Mutating a minibinder against a hydrogenase maturation protease

The target was a hydrogenase maturation protease from Bacteroidota, or possibly one domain of it. The site was a patch of surface where short stretches of helix, strand and loop come together.

Target sequence: MLSPLSKLLNNPPGEILFVGIGNILRSDDGVGVYISNHIRPSEFISSLTVETSIENYIGKINKSDPGILILIDCVDFGQKPGYIELVPADKLTDLTFHTHNISLKKISELFNMPVLILGIQPVNTSFGEELTPVIKKTASIVLNLINKG

The starting binder had 77 residues, with two helices joined by a loop, and could not be placed on the target with confidence.

Starting sequence: MTFAEWLARRMFKKFLKRLKRRRALFAAAVADLDPEDRAEFMKPWDDALPRAIRQEKRRLRRFVRRFLRGGGGRRRR

The two are predicted to dock like this:
């Protein structure tokens, strides 16, 4: 499930820029933002929290020239809540929740470096300012992996 | 050729070397996946490369133009 992420972290193809996407007022839809806000920067790891406005950061991200983008967002994989998978952006045509204004697949085509999605299956995305316990646990697993070292 | 053009060519060669190295490292990271999954992970590279090259060429053309105008705050317009 997370094997490709672990391998990228061990042998980064340049800087890995994690981009946190989501709405913190919609329960688990805030998980991408939660994760990106808790990533510790290092020589090959950086983060950017864009919430629901990724389209406003395309120029900035392209200018900074990271080696790879990993967008962190809620995805409906049709799996159990807490399921997590790293997928190529091309795979997301019909899998994302409507928590932002533009399809992630379409926006990913505007970036000048490879784009992957770290997708997390939510418990719920109704109004609420806290992550569910299941998604909080998933976020902790991801953060332990990214912040390891 | 001018100094600025010579330097821009060197910078472009270094840029291409960097992209090749990044792609090789990424390919190694996904080498153990099934061939179908491996192809899916490599597609973002093949899609992004032309855009990255166009952007770098534009950046280097601006660098050369600024150098030929004498830099230091002078404006052509």
């Amino acid at each position: 499930m997370l094997s490709p992420l672990s391998k990228l972290l061990n042998n980064p193809p340049g800087e890995i820029l994690f981009v946190g996407i989501g709405n913190i007022l919609r329960s688990d839809d805030g998980v991408g933002v939660y994760i990106s806000n808790h990533i510790r920067p290092s020589e090959f790891i950086s983060s950017l929290t864009v919430e629901t406005s990724i389209e406003n950061y395309i120029g900035k991200i392209n200018k900074s020239d990271p080696g790879i983008l990993i967008l962190i967002d809620c995805v409906d994989f049709g799996q159990k809540p807490g399921y997590i998978e790293l997928v190529p952006a091309d795979k997301l045509t019909d899998l994302t929740f409507h928590t932002h204004n533009i399809s992630l697949k379409k926006i990913s085509e505007l970036f000048n470096m490879p784009v992957l999605i770290l997708g997390i299956q939510p418990v719920n995305t109704s109004f609420g300012e806290e992550l569910t316990p299941v998604i909080k646990k998933t976020a902790s697993i991801v953060l332990n992996l990214i912040n390891k070292g | 050729m001018t100094f600025a053009e010579w330097l821009a060519r060197r910078m472009f060669k270094k840029f291409l070397k960097r992209l090749k190295r990044r792609r090789a490292l990424f390919a190694a990271a996904v080498a153990d996946l099934d061939p179908e999954d491996r192809a899916e992970f490599m597609k973002p590279w093949d899609d992004a490369l032309p855009r990255a090259i166009r952007q770098e060429k534009r950046r280097l053309r601006r660098f050369v133009r600024r150098f030929l105008r004498g830099g230091g705050g002078r404006r052509r317009r």

All structures and effects described here were computed, and none was measured by experiment.

The first mutant paired A29M in the binder's first helix with Q55I in its second, and the verdict was a predicted loss. Both mutations added hydrophobic surface, but neither parent nor mutant had a reliable pose, so no contact could explain the result. The starting design was kept.

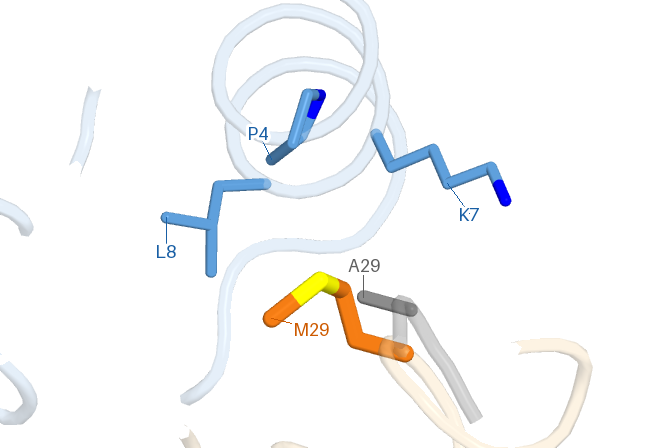
A29M near the target's Pro4, Lys7 and Leu8, with the old side chain in gray, the new one in orange and target residues in blue. In every panel, a dashed line is a polar contact in that particular model; only those that persist from model to model count as bonds in the text.

Relative to the starting design, D32E left the predicted association about the same. It lengthened an acidic side chain in the binder's loop while keeping the charge. The placement remained uncertain, and the mutation was not kept.

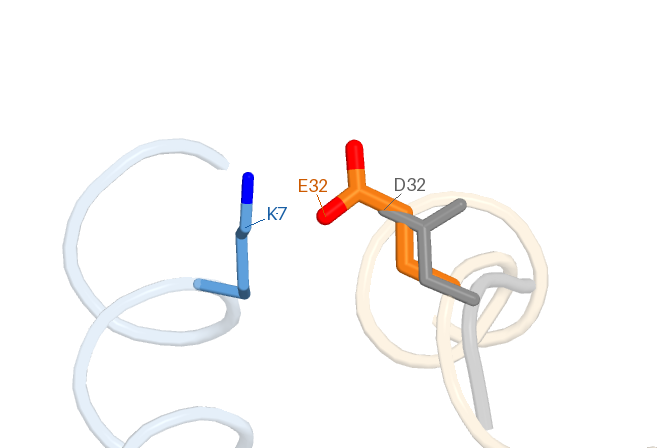
D32E beside the target's Lys7.

The predicted effect of R18K, in the first helix, was a large improvement. The binder now had a confident pose, in which its Lys18 formed a salt bridge with Asp65 in a target loop. Arginine is also positive, so charge alone could not explain the gain; perhaps the more compact lysine fitted better. This became the best design so far.

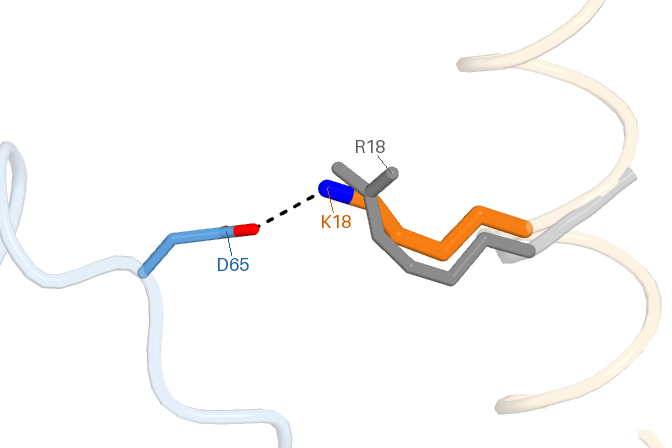
R18K beside the target's Asp65.

For A29M with F41Y, the verdict was a large predicted loss. The binder's Ala29 had rested against the target's Lys7 and Leu8, and Phe41, in the second helix, against the target's Pro4, Leu86, Pro88 and Leu116. The mutant had no dependable pose. Either the longer methionine or the added hydroxyl could have disturbed this packing, and both were dropped.

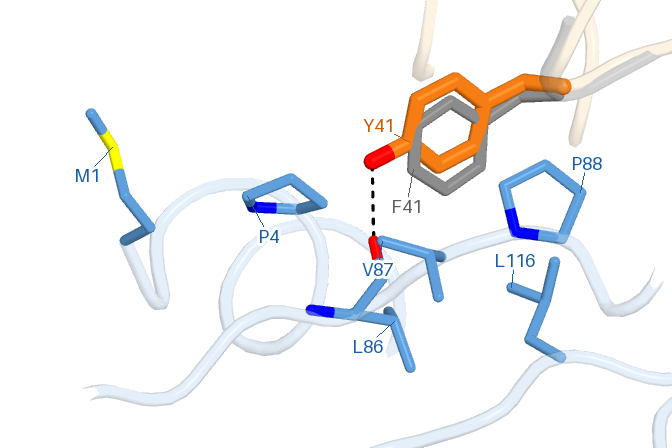
F41Y with the target's Met1, Pro4, Leu86, Val87, Pro88 and Leu116.

Compared with the best design so far, F41V weakened the predicted association. The binder adopted another pose, in which valine made no lasting contact with the target. It was probably too short to cover the nonpolar patch as the ring had, and Phe41 stayed.

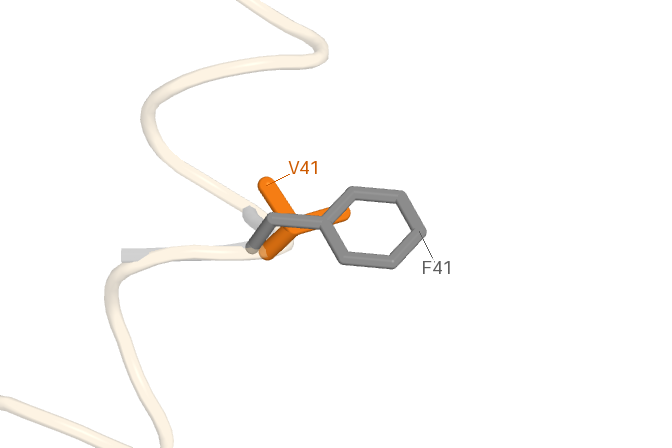
F41V, with the old binder laid onto the new pose and no target residue close enough to draw.

The effect of K18H was a large reduction in predicted binding. Histidine, shorter than lysine and mostly uncharged, lost the salt bridge to the target's Asp65 and found no steady partner. A new hydrogen bond from the binder's Gln55 to the target's Asn112 evidently did not compensate, and lysine was retained.

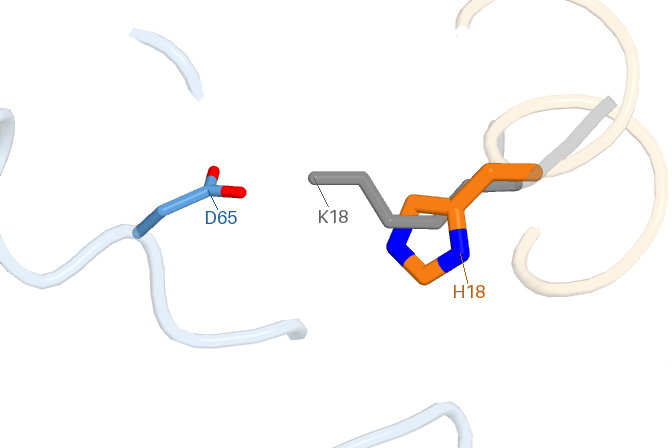
K18H beside the target's Asp65.

For P44H, in the second helix, the verdict was a large predicted gain. Proline had packed against the target's Pro88 and Pro114. Histidine kept those contacts, reached the target's Asp90 and Val115, and hydrogen bonded to Asp90 and the Val115 backbone. Its polar ring seemed well suited to this mixed surface, and removing a proline may also have steadied the helix. The binder's Trp45, Ala48 and Arg51 gained packing on the target's Pro13, Pro114 and Asn112, respectively, although its Lys18 and Arg22 lost their salt bridges to the target's Asp65. This became the best design so far.

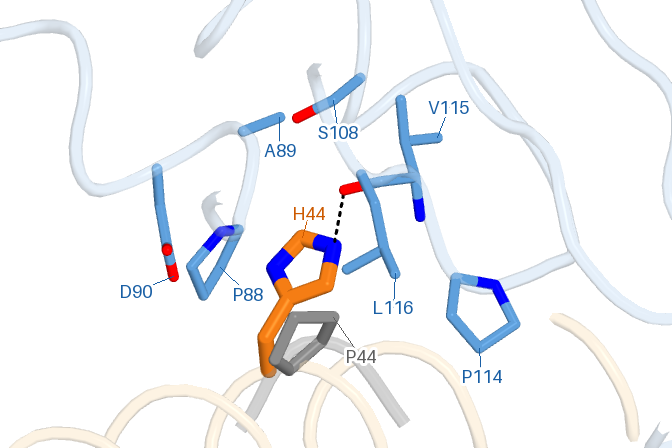
P44H among target residues including Pro88, Asp90, Pro114 and Val115.

Against that design, R22Y greatly weakened the predicted association. Arg22, in the first helix, had lain against the target's Pro13 and Gly14, whereas tyrosine made no steady contact and the pose changed. A rigid, neutral ring was apparently a poor substitute for a flexible, charged chain, so Arg22 stayed.

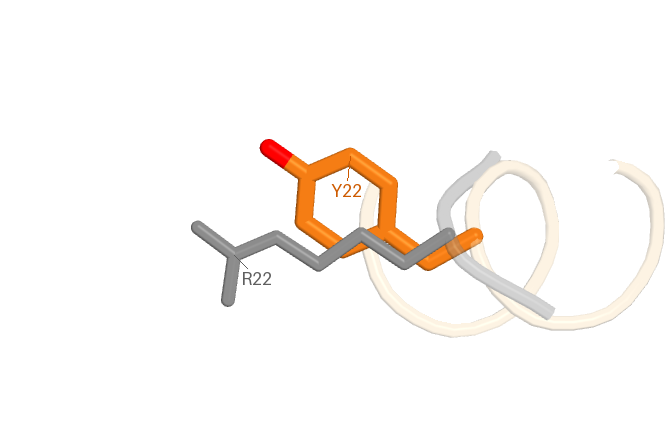
R22Y, with the old binder laid onto the new pose and no target residue within drawing range.

The predicted effect of L49A, in the second helix, was neutral. Neither side chain made steady contact with the target. The binder's Gln55 lost hydrogen bonds to the target's Asn112 and Asn62 backbone at little apparent cost. The mutation was not carried forward.

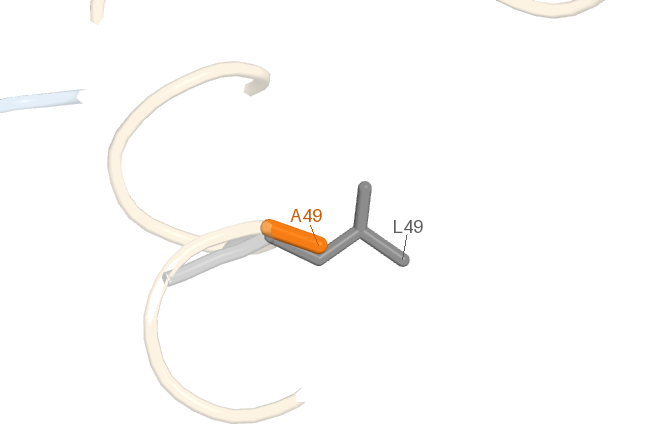
L49A, with no target residue close enough to draw.

For F41Y alone, the verdict was a large predicted loss. Phenylalanine had packed on the target's Leu86, Val87, Pro88 and Leu116. Tyrosine kept the last two, but traded the other packing for a hydrogen bond to the Leu86 backbone, while the binder's Lys18 regained its salt bridge to the target's Asp65. The new polar contacts probably did not repay the cost of fitting a hydroxyl into a nonpolar patch, and the mutant was set aside.

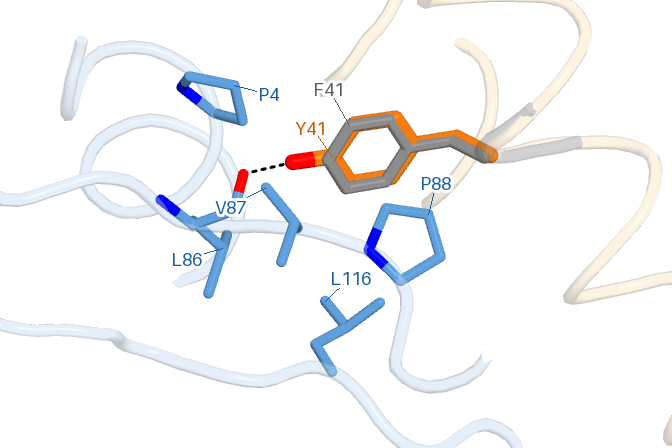
F41Y with the target's Pro4, Leu86, Val87, Pro88 and Leu116.

Relative to the best design so far, F41L with R51K greatly weakened the predicted association. Besides the packing of Phe41, the parent had Arg51 resting on the target's Glu109 and Asn112 and hydrogen bonding to the backbone of its Glu109 and Phe111. In the altered pose, neither replacement held a contact. Leucine lacks the broad ring and lysine the branched hydrogen-bonding head, so either could have been responsible. Neither was kept.

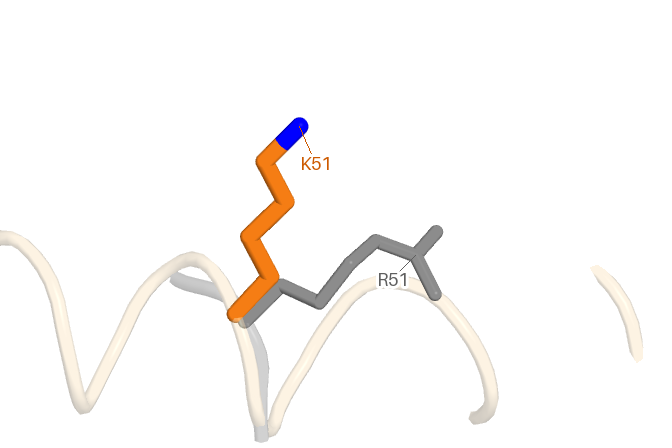
R51K, with the old binder laid onto the new pose and no target residue near enough to show.

The effect of F26P was a large reduction in predicted binding. Phe26 had covered the target's hydrophobic Leu8, Ile68 and Leu116, and the mutant could not be placed reliably. Proline removed that ring and probably also distorted the first helix, so Phe26 stayed.

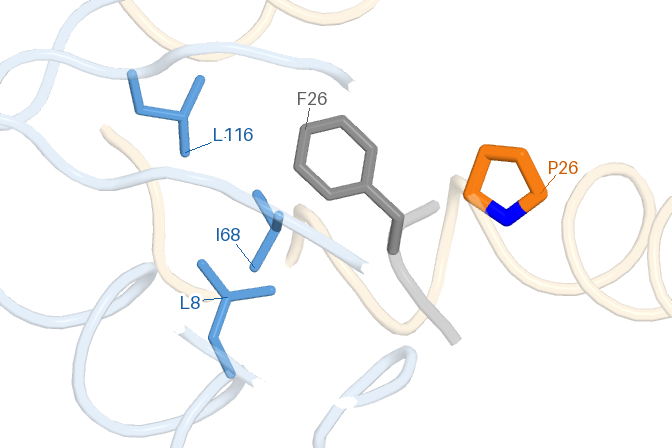
F26P laid onto the earlier pose, with the target's Leu8, Ile68 and Leu116.

For D32S, the verdict was a large predicted loss. The binder's Asp32 had formed a salt bridge with the target's Lys7, and with neutral serine the pose became uncertain. This suggested that the negative charge mattered, consistent with the earlier tolerance of glutamate, although that comparison lacked a reliable pose. Aspartate was retained.

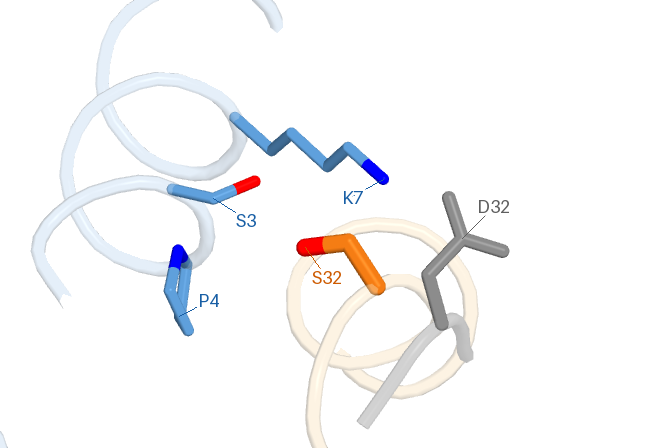
D32S laid onto the earlier pose, with the target's Ser3, Pro4 and Lys7.

Compared with the best design so far, L19M with A48I strengthened the predicted association. Binder position 19 made no steady target contact before or after. Ala48 had packed on the target's Met113 and Pro114, and the larger isoleucine also reached its Asn112. The binder's Lys18 and Arg22 regained salt bridges to the target's Asp65, while a few contacts disappeared, including the bridge from binder Asp37 to target Lys91. Fuller packing at position 48 was a plausible cause, but the mutations were never separated. Both were carried forward.

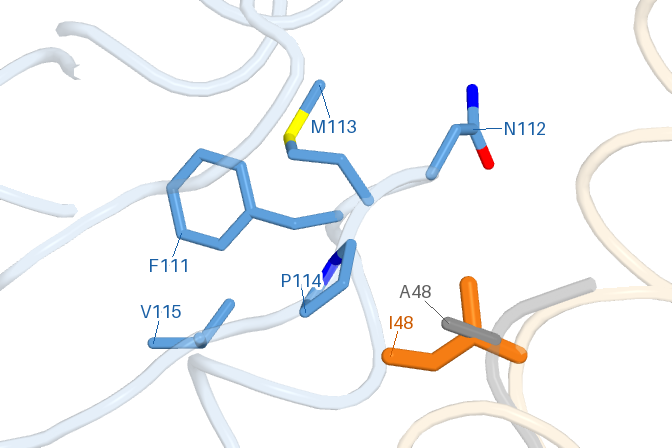
A48I beside target residues Phe111 to Val115.

The predicted effect of L33Y, in the binder's loop, was a large reduction. Leucine and tyrosine both packed on the target's Pro4, so the contacts did not explain the loss. Leu33 stayed.

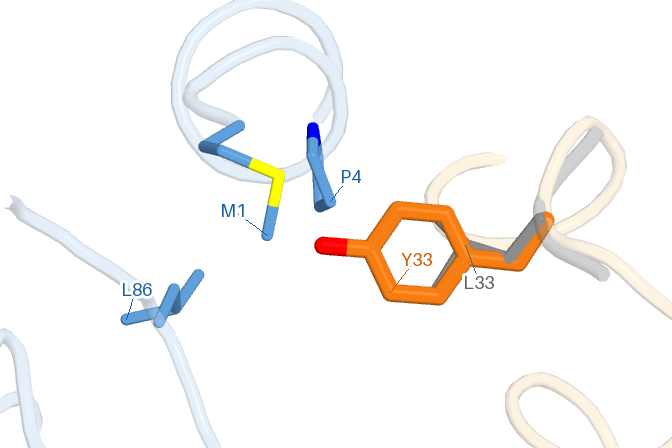
L33Y with the target's Met1, Pro4 and Leu86.

For L25F with E40Q, the verdict was a predicted loss. In the first helix, phenylalanine kept leucine's contact with the target's Pro13 and added its Asn11. In the second, Glu40 had packed and formed a salt bridge with the target's Lys91, whereas glutamine only grazed that lysine and the nearby Pro88. The missing charge may have outweighed the extra packing, though the ring could itself have been unfavorable. Both were dropped.

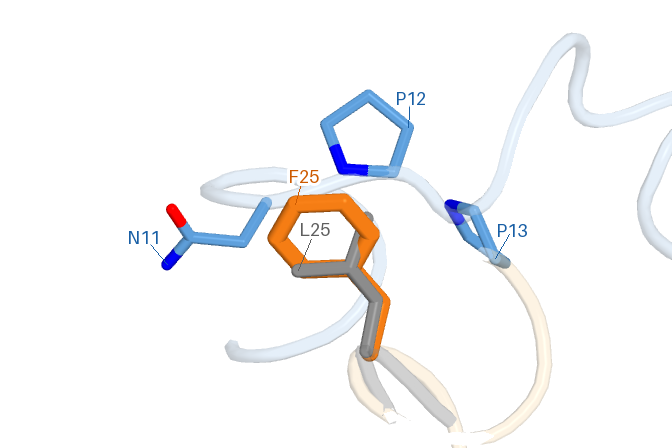
L25F with the target's Asn11, Pro12 and Pro13.

Relative to the best design so far, E40Q with F41V greatly weakened the predicted association. Glutamine packed on the target's Pro88 but lost the bridge to its Lys91, and valine kept the target's Pro88 and Leu116 but lost its Val87. The binder's Asp37 took up the salt bridge but came close to the target's like-charged Glu85, and the binder's His44 lost its contacts with the target's Pro88 and Asp90. Valine had been unfavorable alone, so glutamine's share was unclear. Neither was kept.

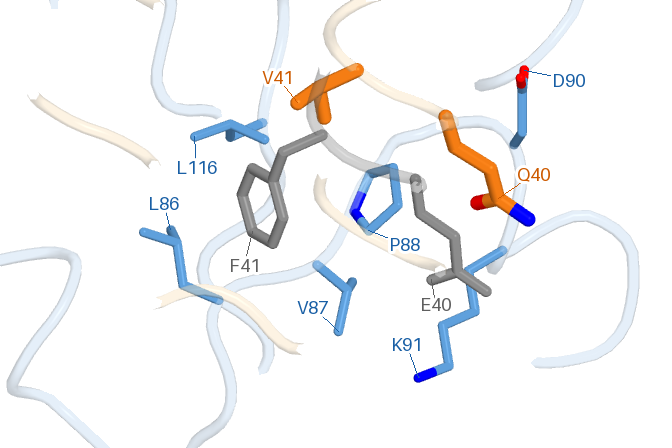
F41V and E40Q with target residues including Val87, Pro88, Asp90, Lys91 and Leu116.

The best design overall carried R18K, L19M, P44H and A48I. It had a confident modelled interface and was predicted to bind far better than the start.

Final sequence: MTFAEWLARRMFKKFLKKMKRRRALFAAAVADLDPEDRAEFMKHWDDILPRAIRQEKRRLRRFVRRFLRGGGGRRRR

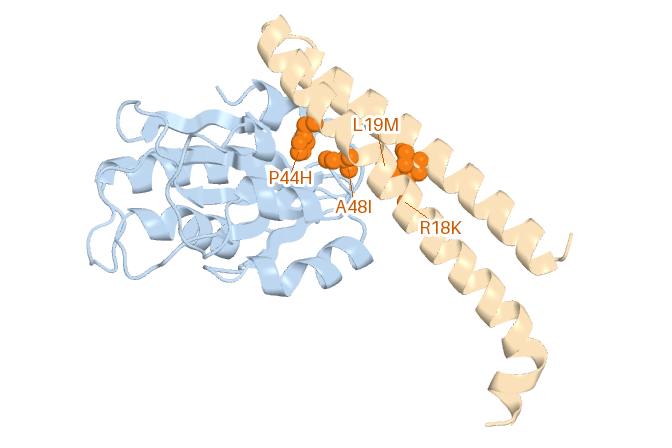
The final complex, with the target in pale blue, the binder in pale orange and the mutated side chains as orange spheres.

For this target, the predictions favored a hydrophobic center, with binder Phe26 on the target's Ile68, Pro114 and Leu116, and binder Phe41 on its Val87, Pro88 and Leu116. Beside these, they favored histidine at binder position 44, bonding to the target's Asp90 and Val115 backbone, and tentatively isoleucine at 48, against the target loop from Asn112 to Pro114.

Around that center, the favored design matched charges: binder Lys18 and Arg22 with target Asp65, binder Asp32 with target Lys7 and, less certainly, binder Glu40 with target Lys91. Its Arg51 bonded to the target backbone, though that role was never tested alone. The predictions argued against proline at binder positions 26 and 44, a smaller side chain or an added hydroxyl at 41, tyrosine at 22 or 33, and loss of charge at 18 or 32.